# Fitting a nanobody to a Sel1 repeat protein

The starting design is a nanobody that sets all three of its CDR loops against a mostly helical surface of its target, a Sel1 repeat family protein from an unclassified Limnohabitans. All structures and outcomes here come from computation, not from experiment.

Target sequence: MRGESITLSPLFQSVPEEIQWHQTDANLGYTKAQHRLGLLYLESAIDAGELYQAYKWLFISVALGNETARYDLVEVNTRLDYDQINEAYQLAEDWFEEKFDEEFERDESSWSLELLKWRFALPLVN

Starting nanobody: DVQLQESGGGLVQAGGSLRLSCAASGSSSFFVLMGWWRQAPGKEREFVARIFQGGRTKLADSVKGRFTISIDSAENTLALQMNRLKPEDTAVYYCFAFLGQNYWGQGTQVTVSS

The two are predicted to dock like this:
Amino acid sequence: MRGESITLSPLFQSVPEEIQWHQTDANLGYTKAQHRLGLLYLESAIDAGELYQAYKWLFISVALGNETARYDLVEVNTRLDYDQINEAYQLAEDWFEEKFDEEFERDESSWSLELLKWRFALPLVN
Amino acid sequence: DVQLQESGGGLVQAGGSLRLSCAASGSSSFFVLMGWWRQAPGKEREFVARIFQGGRTKLADSVKGRFTISIDSAENTLALQMNRLKPEDTAVYYCFAFLGQNYWGQGTQVTVSS
Repeated sequence: MRGESITLSPLFQSVPEEIQWHQTDANLGYTKAQHRLGLLYLESAIDAGELYQAYKWLFISVALGNETARYDLVEVNTRLDYDQINEAYQLAEDWFEEKFDEEFERDESSWSLELLKWRFALPLVN
Repeated sequence: DVQLQESGGGLVQAGGSLRLSCAASGSSSFFVLMGWWRQAPGKEREFVARIFQGGRTKLADSVKGRFTISIDSAENTLALQMNRLKPEDTAVYYCFAFLGQNYWGQGTQVTVSS
């Protein structure tokens, strides 16, 4: 097999398999899945598109309150120029726009609490 | 620490116009989005308008064609232009911003008399 240089969870046979596994939870707003997904793209990146995906998911994770992802976001930032950062940020903005526009009942969602609080502009108290 | 300060509210007759402004201070980053929510007496806070940093906007159906949202990204200043105001637009209008958490202003009263 290819000598993968990234840390692969022992539950998976390849980096692409683990990336696919985390997509559902990342899209539901779970910041740990977003963080892991960003790291997988960062560590396996062979072109700018994968760096853009790394930036997207790390940014979303930080934006939803996972400060532990910030160091990894800074790392991706150092590998991109200004125009590339703007392009990668657009991917994160598109994600938030899609979540803002999605119609559903608040109490029936499988979204994370962090994403729900953001989406419905819930008060800071409780 | 981020603080949002609204201004521009007041009393206006139906059919009139107001322009609300919201200045952000203490921010070290660009917000993902900014917007306006409003709350009438005895009602829940409701969405009015939002704008993403990239300029994409959305307005509630009840205000489309009458309200316009804009942002001066150089100064982090959000605006809501409110035209053809109706008595049902009477509410406290709150500035809102999102990055890592939700930030709210203290609100500015808009009262539309018939």

Numbering runs sequentially along each chain. In CDR2, the binder's Arg50, Arg56 and Lys58 form salt bridges with an acidic stretch of the target (Asp94, Glu97 and Asp101), with binder Phe52 lying alongside. Val32 in CDR1 and Leu99 in CDR3 meet a hydrophobic patch made of target Phe59, Ala63 and Phe96. Each variant is compared with its parent, the best design up to that point.

## CDR3 and the hydrophobic patch

Q: Binder Gly100 makes a backbone-to-backbone hydrogen bond with target Ala63. True or false: with Gly100Lys, predicted binding falls short of the parent's.

A: False; it is predicted to bind about as well, and the parent stays. The hydrogen bond, which needs no side chain, survives. Lys100 also meets target Gly65, and binder Phe30 meets target Phe59, but these additions bring no clear benefit.

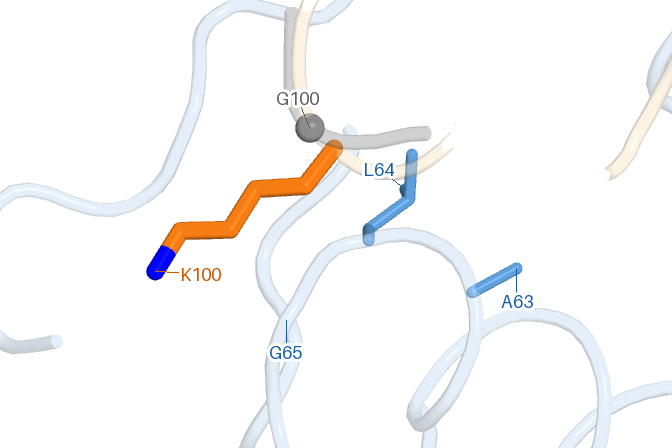
Gly100Lys beside target Ala63, Leu64 and Gly65, with the old residue in gray, the new one in orange and the target in blue. Dashes in these pictures mark polar contacts in a single prediction; only those that persist from model to model count as bonds in the text.

Q: Binder Phe98 grazes target Ala63, Leu64 and Phe96. What does Phe98Tyr do to binding?

A: It impairs predicted binding, and the variant has no reliable placement on the target. The added hydroxyl may be a poor match for such nonpolar neighbors.

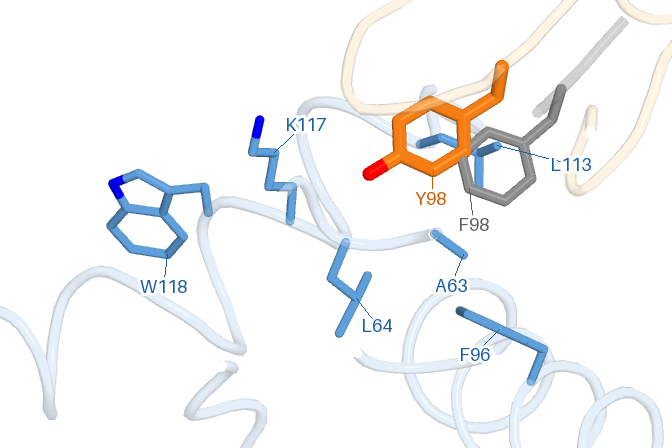
Phe98Tyr among target residues including Ala63, Leu64, Phe96 and Trp118.

## Across the hydrophobic and acidic surfaces

Q: Binder Val32 rests on target Phe59 and Phe96, Arg50 pairs with target Glu97 and Asp101, and Phe98 skims the hydrophobic patch. Briefly, what should we expect from Val32Leu, Arg50Trp and Phe98Ser together?

A: They are expected to diminish binding sharply. No dependable pose emerges. Losing both a positive charge and the ring at 98 could explain this, but the mutations' effects cannot be separated.

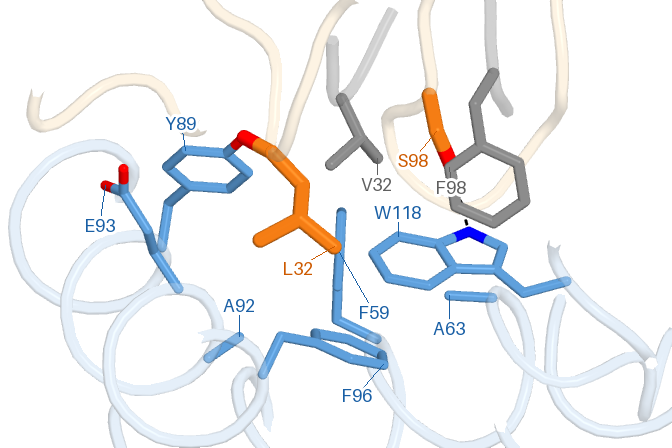
Val32Leu and Phe98Ser near target Phe59, Ala63, Tyr89 and Phe96.

Q: Arg50Tyr alone replaces the binder arginine that bridges target Glu97 and Asp101. True or false: this would favor binding.

A: False; it is predicted to disfavor binding, and the pose is uncertain. Tyrosine can donate a hydrogen bond, but probably cannot stand in for a positive charge between carboxylates.

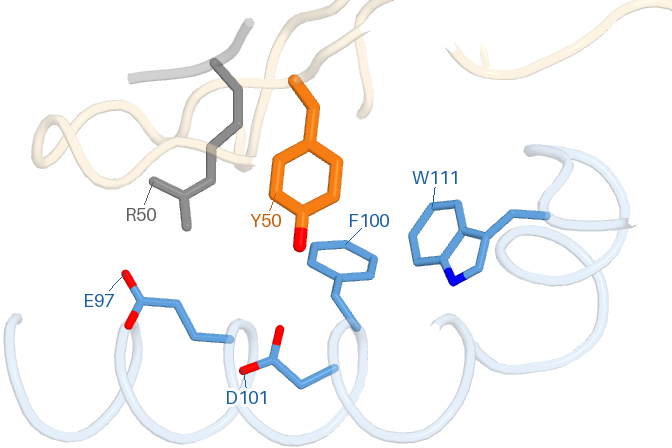
Arg50Tyr with target Glu97, Phe100, Asp101 and Trp111.

Q: The binder's own Phe96 has no lasting target contact, Phe98 brushes the hydrophobic patch, and Gly100 bonds to target Ala63. Do Phe96Ile, Phe98Ala and Gly100Leu make a better binder?

A: No, the prediction is a far worse one, with no settled pose. Removing both rings may reshape CDR3, though no single mutation can be blamed.

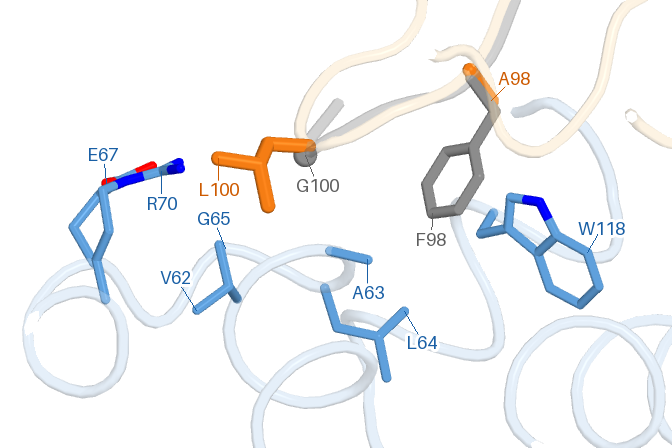
Gly100Leu and Phe98Ala near target Val62, Ala63, Leu64 and Trp118.

Q: Binder Leu99 leans on target Ala63. Leu99Phe: keep or toss?

A: Keep; predicted binding improves, and this variant becomes the parent. Phe99 retains the Ala63 contact and also reaches target Phe59 and Val62. Its broad ring probably covers nonpolar surface that leucine leaves open.

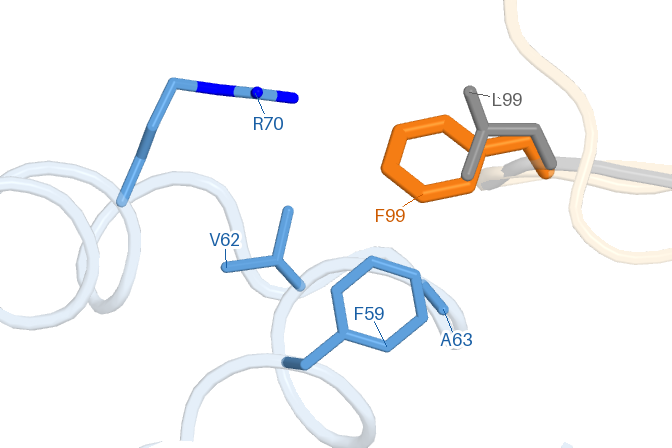
Leu99Phe with target Phe59, Val62, Ala63 and Arg70.

## CDR2 and the acidic stretch

Q: In this parent, binder Gln53 lightly touches target Tyr89 and Glu93, and Arg56 forms salt bridges with target Glu93, Asp94 and Glu97. Binder Phe98 now nestles against target Leu64, Phe96 and Trp118. True or false: with Gln53Tyr, Arg56Asn and Phe98Val, predicted binding no longer matches the parent's.

A: True, it is predicted to bind far less well. Its placement is unresolved. Valine may underfill the space of the ring at 98, but the CDR2 mutations could also contribute.

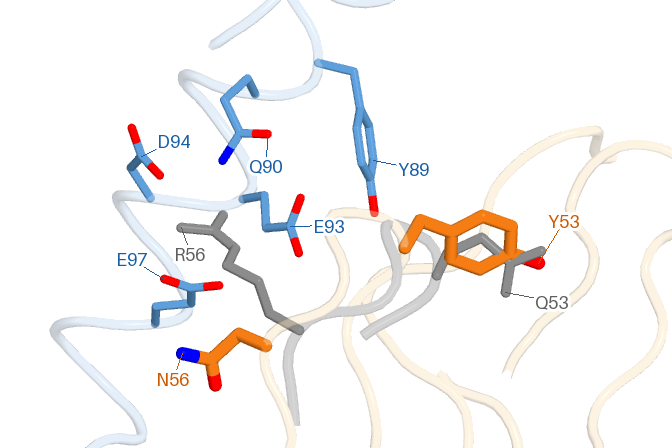
Arg56Asn and Gln53Tyr near target Tyr89, Glu93, Asp94 and Glu97.

Q: Binder Arg50 here pairs with target Glu97 and lies against target Phe100. How does Arg50Asn affect binding?

A: It severely impairs predicted binding, leaving no trustworthy pose. Asparagine, like tyrosine before it, is neutral, which suggests that this site needs arginine's charge and perhaps its reach.

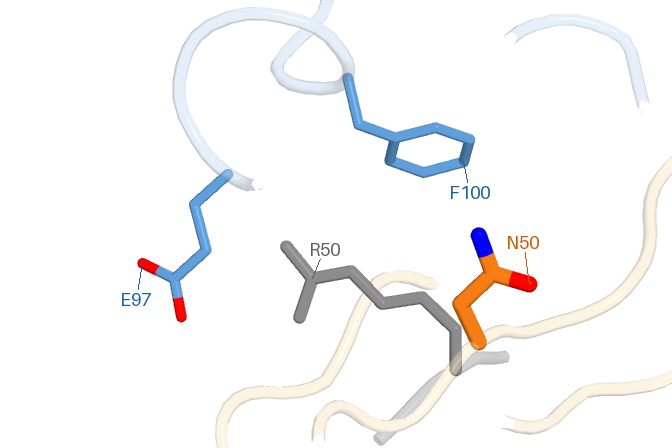
Arg50Asn with target Glu97 and Phe100.

## In and around the CDR3 rings

Q: Binder Phe99 covers target Phe59, Val62 and Ala63. In short, what is the expected effect of Phe99Ile?

A: It is expected to diminish binding greatly. Ile99 makes no sustained contact with the target. Hydrophobicity alone seems insufficient, as this shorter, branched side chain probably cannot span the patch.

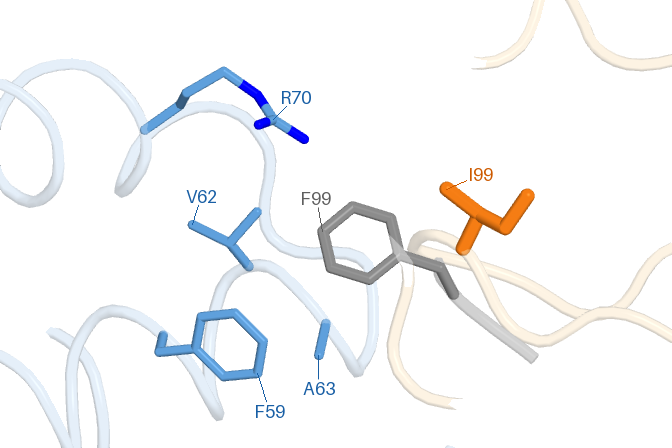
Phe99Ile with target Phe59, Val62, Ala63 and Arg70.

Q: Binder Phe98 sits against target Leu64, Phe96 and Trp118. True or false: with Phe99 now next door, Phe98Tyr would favor binding.

A: False; it is predicted to disfavor binding strongly, and again the pose is unclear. The same hydroxyl is costly in both parents, pointing to a snug site with no suitable polar partner.

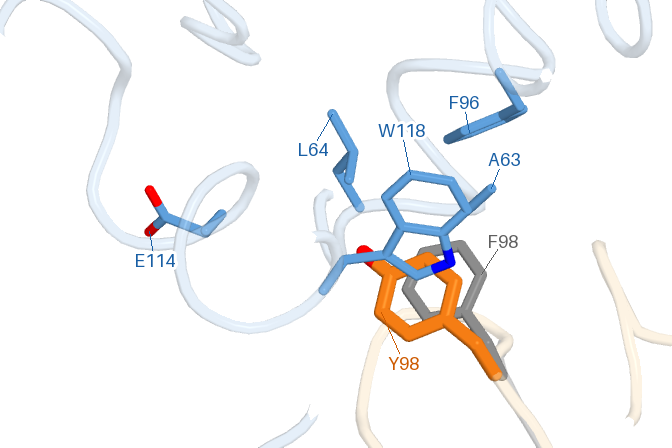
Phe98Tyr with target Ala63, Leu64, Phe96, Glu114 and Trp118.

Q: Binder Phe30 contacts target Phe59 and Tyr89, binder Phe96 now touches target Ala121, and binder Asn102 hydrogen-bonds to the backbone of target Lys117. Do Phe30Pro, Phe96Ser and Asn102Ser make a better binder?

A: No, it is predicted to be a worse one. Pro30 and Ser96 have no stable target contacts, and Ser102 only brushes target Lys117 and Trp118. Lost packing and the missing hydrogen bond are plausible causes, in unknown shares.

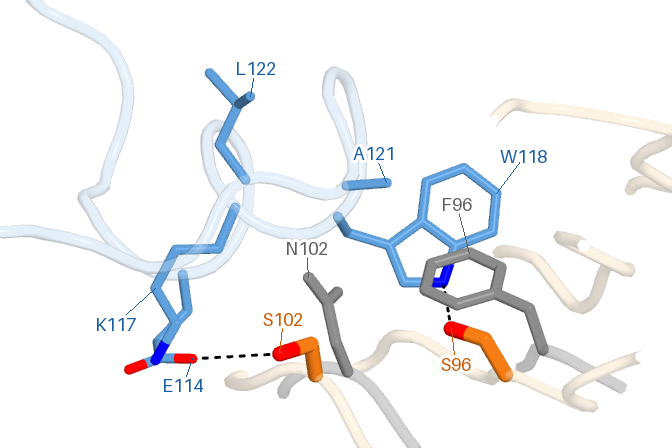
Asn102Ser and Phe96Ser near target Lys117, Trp118 and Ala121.

Q: The backbone of binder Gly54 bonds to target Glu93, while binder Phe98 and Phe99 fill the hydrophobic patch. Gly54Tyr, Phe98Leu and Phe99Met: keep or toss?

A: Toss; predicted binding becomes much worse, with no convincing pose. Leucine and methionine may not reproduce the flat rings' fit, and a bulky residue at 54 could add strain.

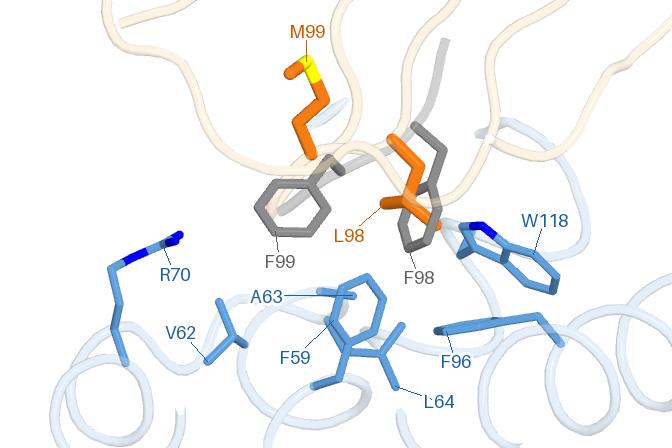
Phe98Leu and Phe99Met near target Phe59, Val62, Leu64, Phe96 and Trp118.

## CDR1 and CDR2 around target Glu93

Q: Binder Val32 touches target Phe59 and Phe96. True or false: with Val32Ile, predicted binding drops below the parent's.

A: False; it is predicted to bind better, and Ile32 joins Phe99 in the parent. The pose shifts, with Ile32 staying on target Phe96 but leaving Phe59. The extra carbon may seat the nanobody more favorably, although this residue's contacts alone do not explain the gain.

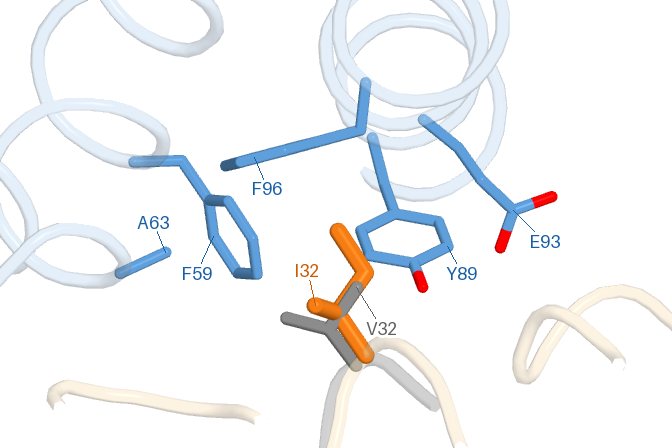
Val32Ile with target Phe59, Ala63, Tyr89, Glu93 and Phe96.

Q: Binder Leu33 rests on target Phe100, Gly54 bonds through its backbone to target Glu93, and Arg56 bridges target Glu93, Asp94 and Glu97. What do Leu33Met, Gly54Ser and Arg56Ala do to binding?

A: They enhance predicted binding, and all three carry forward. Met33 stays on target Phe100. Ser54 keeps the backbone bond to target Glu93 and adds a side-chain hydrogen bond, while the backbone of binder Gln53 also engages that glutamate. Ala56 merely grazes target Glu97. The new hydrogen bonds may outweigh the lost salt bridges, but credit belongs to the set as a whole.

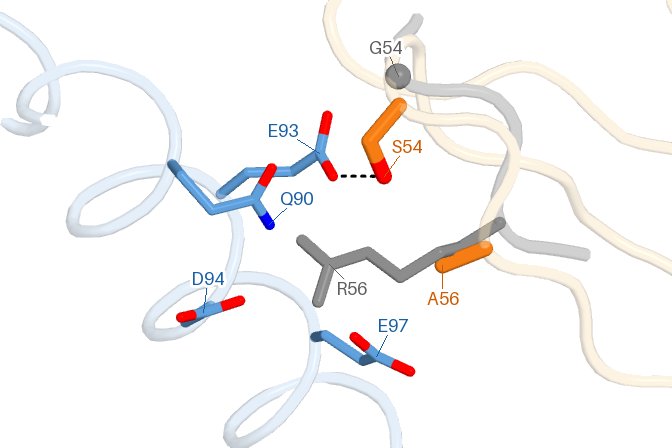
Arg56Ala and Gly54Ser with target Gln90, Glu93, Asp94 and Glu97.

## Aromatic contacts in CDR3 and CDR2

Q: Binder Phe99 still lies over target Phe59, Val62 and Ala63. What is the short forecast for Phe99Leu, which restores the starting residue?

A: It is expected to diminish binding substantially. Leu99 scarcely reaches target Ala63. Binder Phe30 loses target Phe59, and binder Ile32 trades target Tyr89 and Glu93 for Phe59. The ring at 99 therefore seems to help position CDR1 as well.

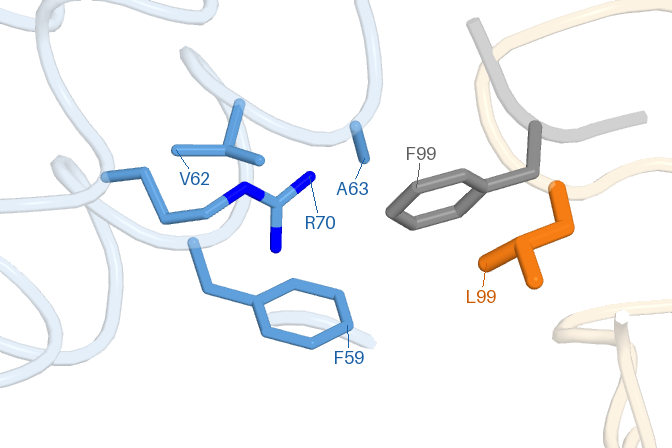
Phe99Leu with target Phe59, Val62, Ala63 and Arg70.

Q: Binder Phe52 lies across target Glu93, Phe96 and Glu97. True or false: Phe52His would favor binding relative to the parent.

A: False; it is predicted to disfavor binding heavily, and no firm pose is found. Despite the nearby acids, this site probably calls for nonpolar packing against the target's ring and the glutamates' carbon chains, which smaller, more polar histidine provides poorly.

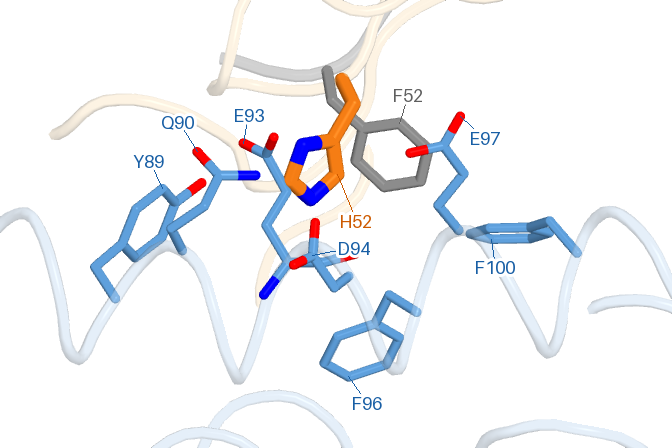
Phe52His among target residues including Glu93, Phe96 and Glu97.

## The whole interface

The best design carries Val32Ile, Leu33Met, Gly54Ser, Arg56Ala and Leu99Phe. It is predicted to bind far better than the start, with a confidently modelled interface.

Final nanobody: DVQLQESGGGLVQAGGSLRLSCAASGSSSFFIMMGWWRQAPGKEREFVARIFQSGATKLADSVKGRFTISIDSAENTLALQMNRLKPEDTAVYYCFAFFGQNYWGQGTQVTVSS

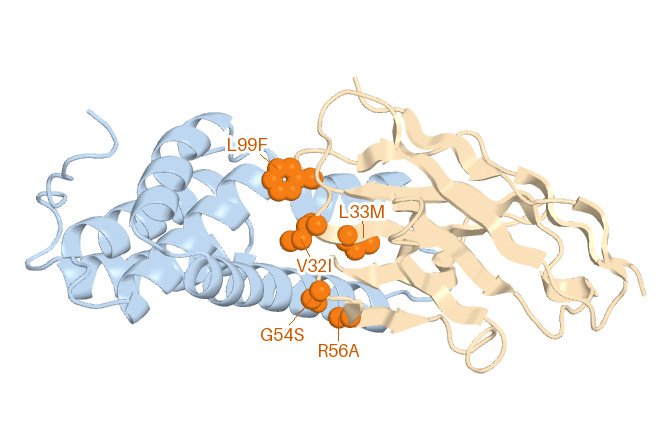
The final complex, with the target in pale blue, the binder in pale orange and side chains that differ from the start as orange spheres.

On the hydrophobic side, the predictions favor phenylalanines at binder positions 98 and 99, the first against target Leu64, Phe96 and Phe120, the second over target Phe59, Val62 and Ala63. Binder Phe30 and Ile32 extend this packing to target Tyr89. The binder's framework adds Trp37, Phe47 and Trp104, against target Leu116, Phe104 and Leu113 respectively.

Along the acidic stretch, they favor arginine at binder position 50, paired with target Glu97 and Asp101, and a nonpolar ring at 52. Hydrogen bonds from binder Gln53 and Ser54 to target Glu93 are favored in combination with Met33 and Ala56, so the salt bridges at 56 appear dispensable in that setting.

The predictions argue against a neutral residue at 50, histidine at 52, a hydroxyl on the ring at 98 and smaller aliphatic side chains at 99. Every variant that removes the ring at 98 also fares much worse, though always alongside other mutations.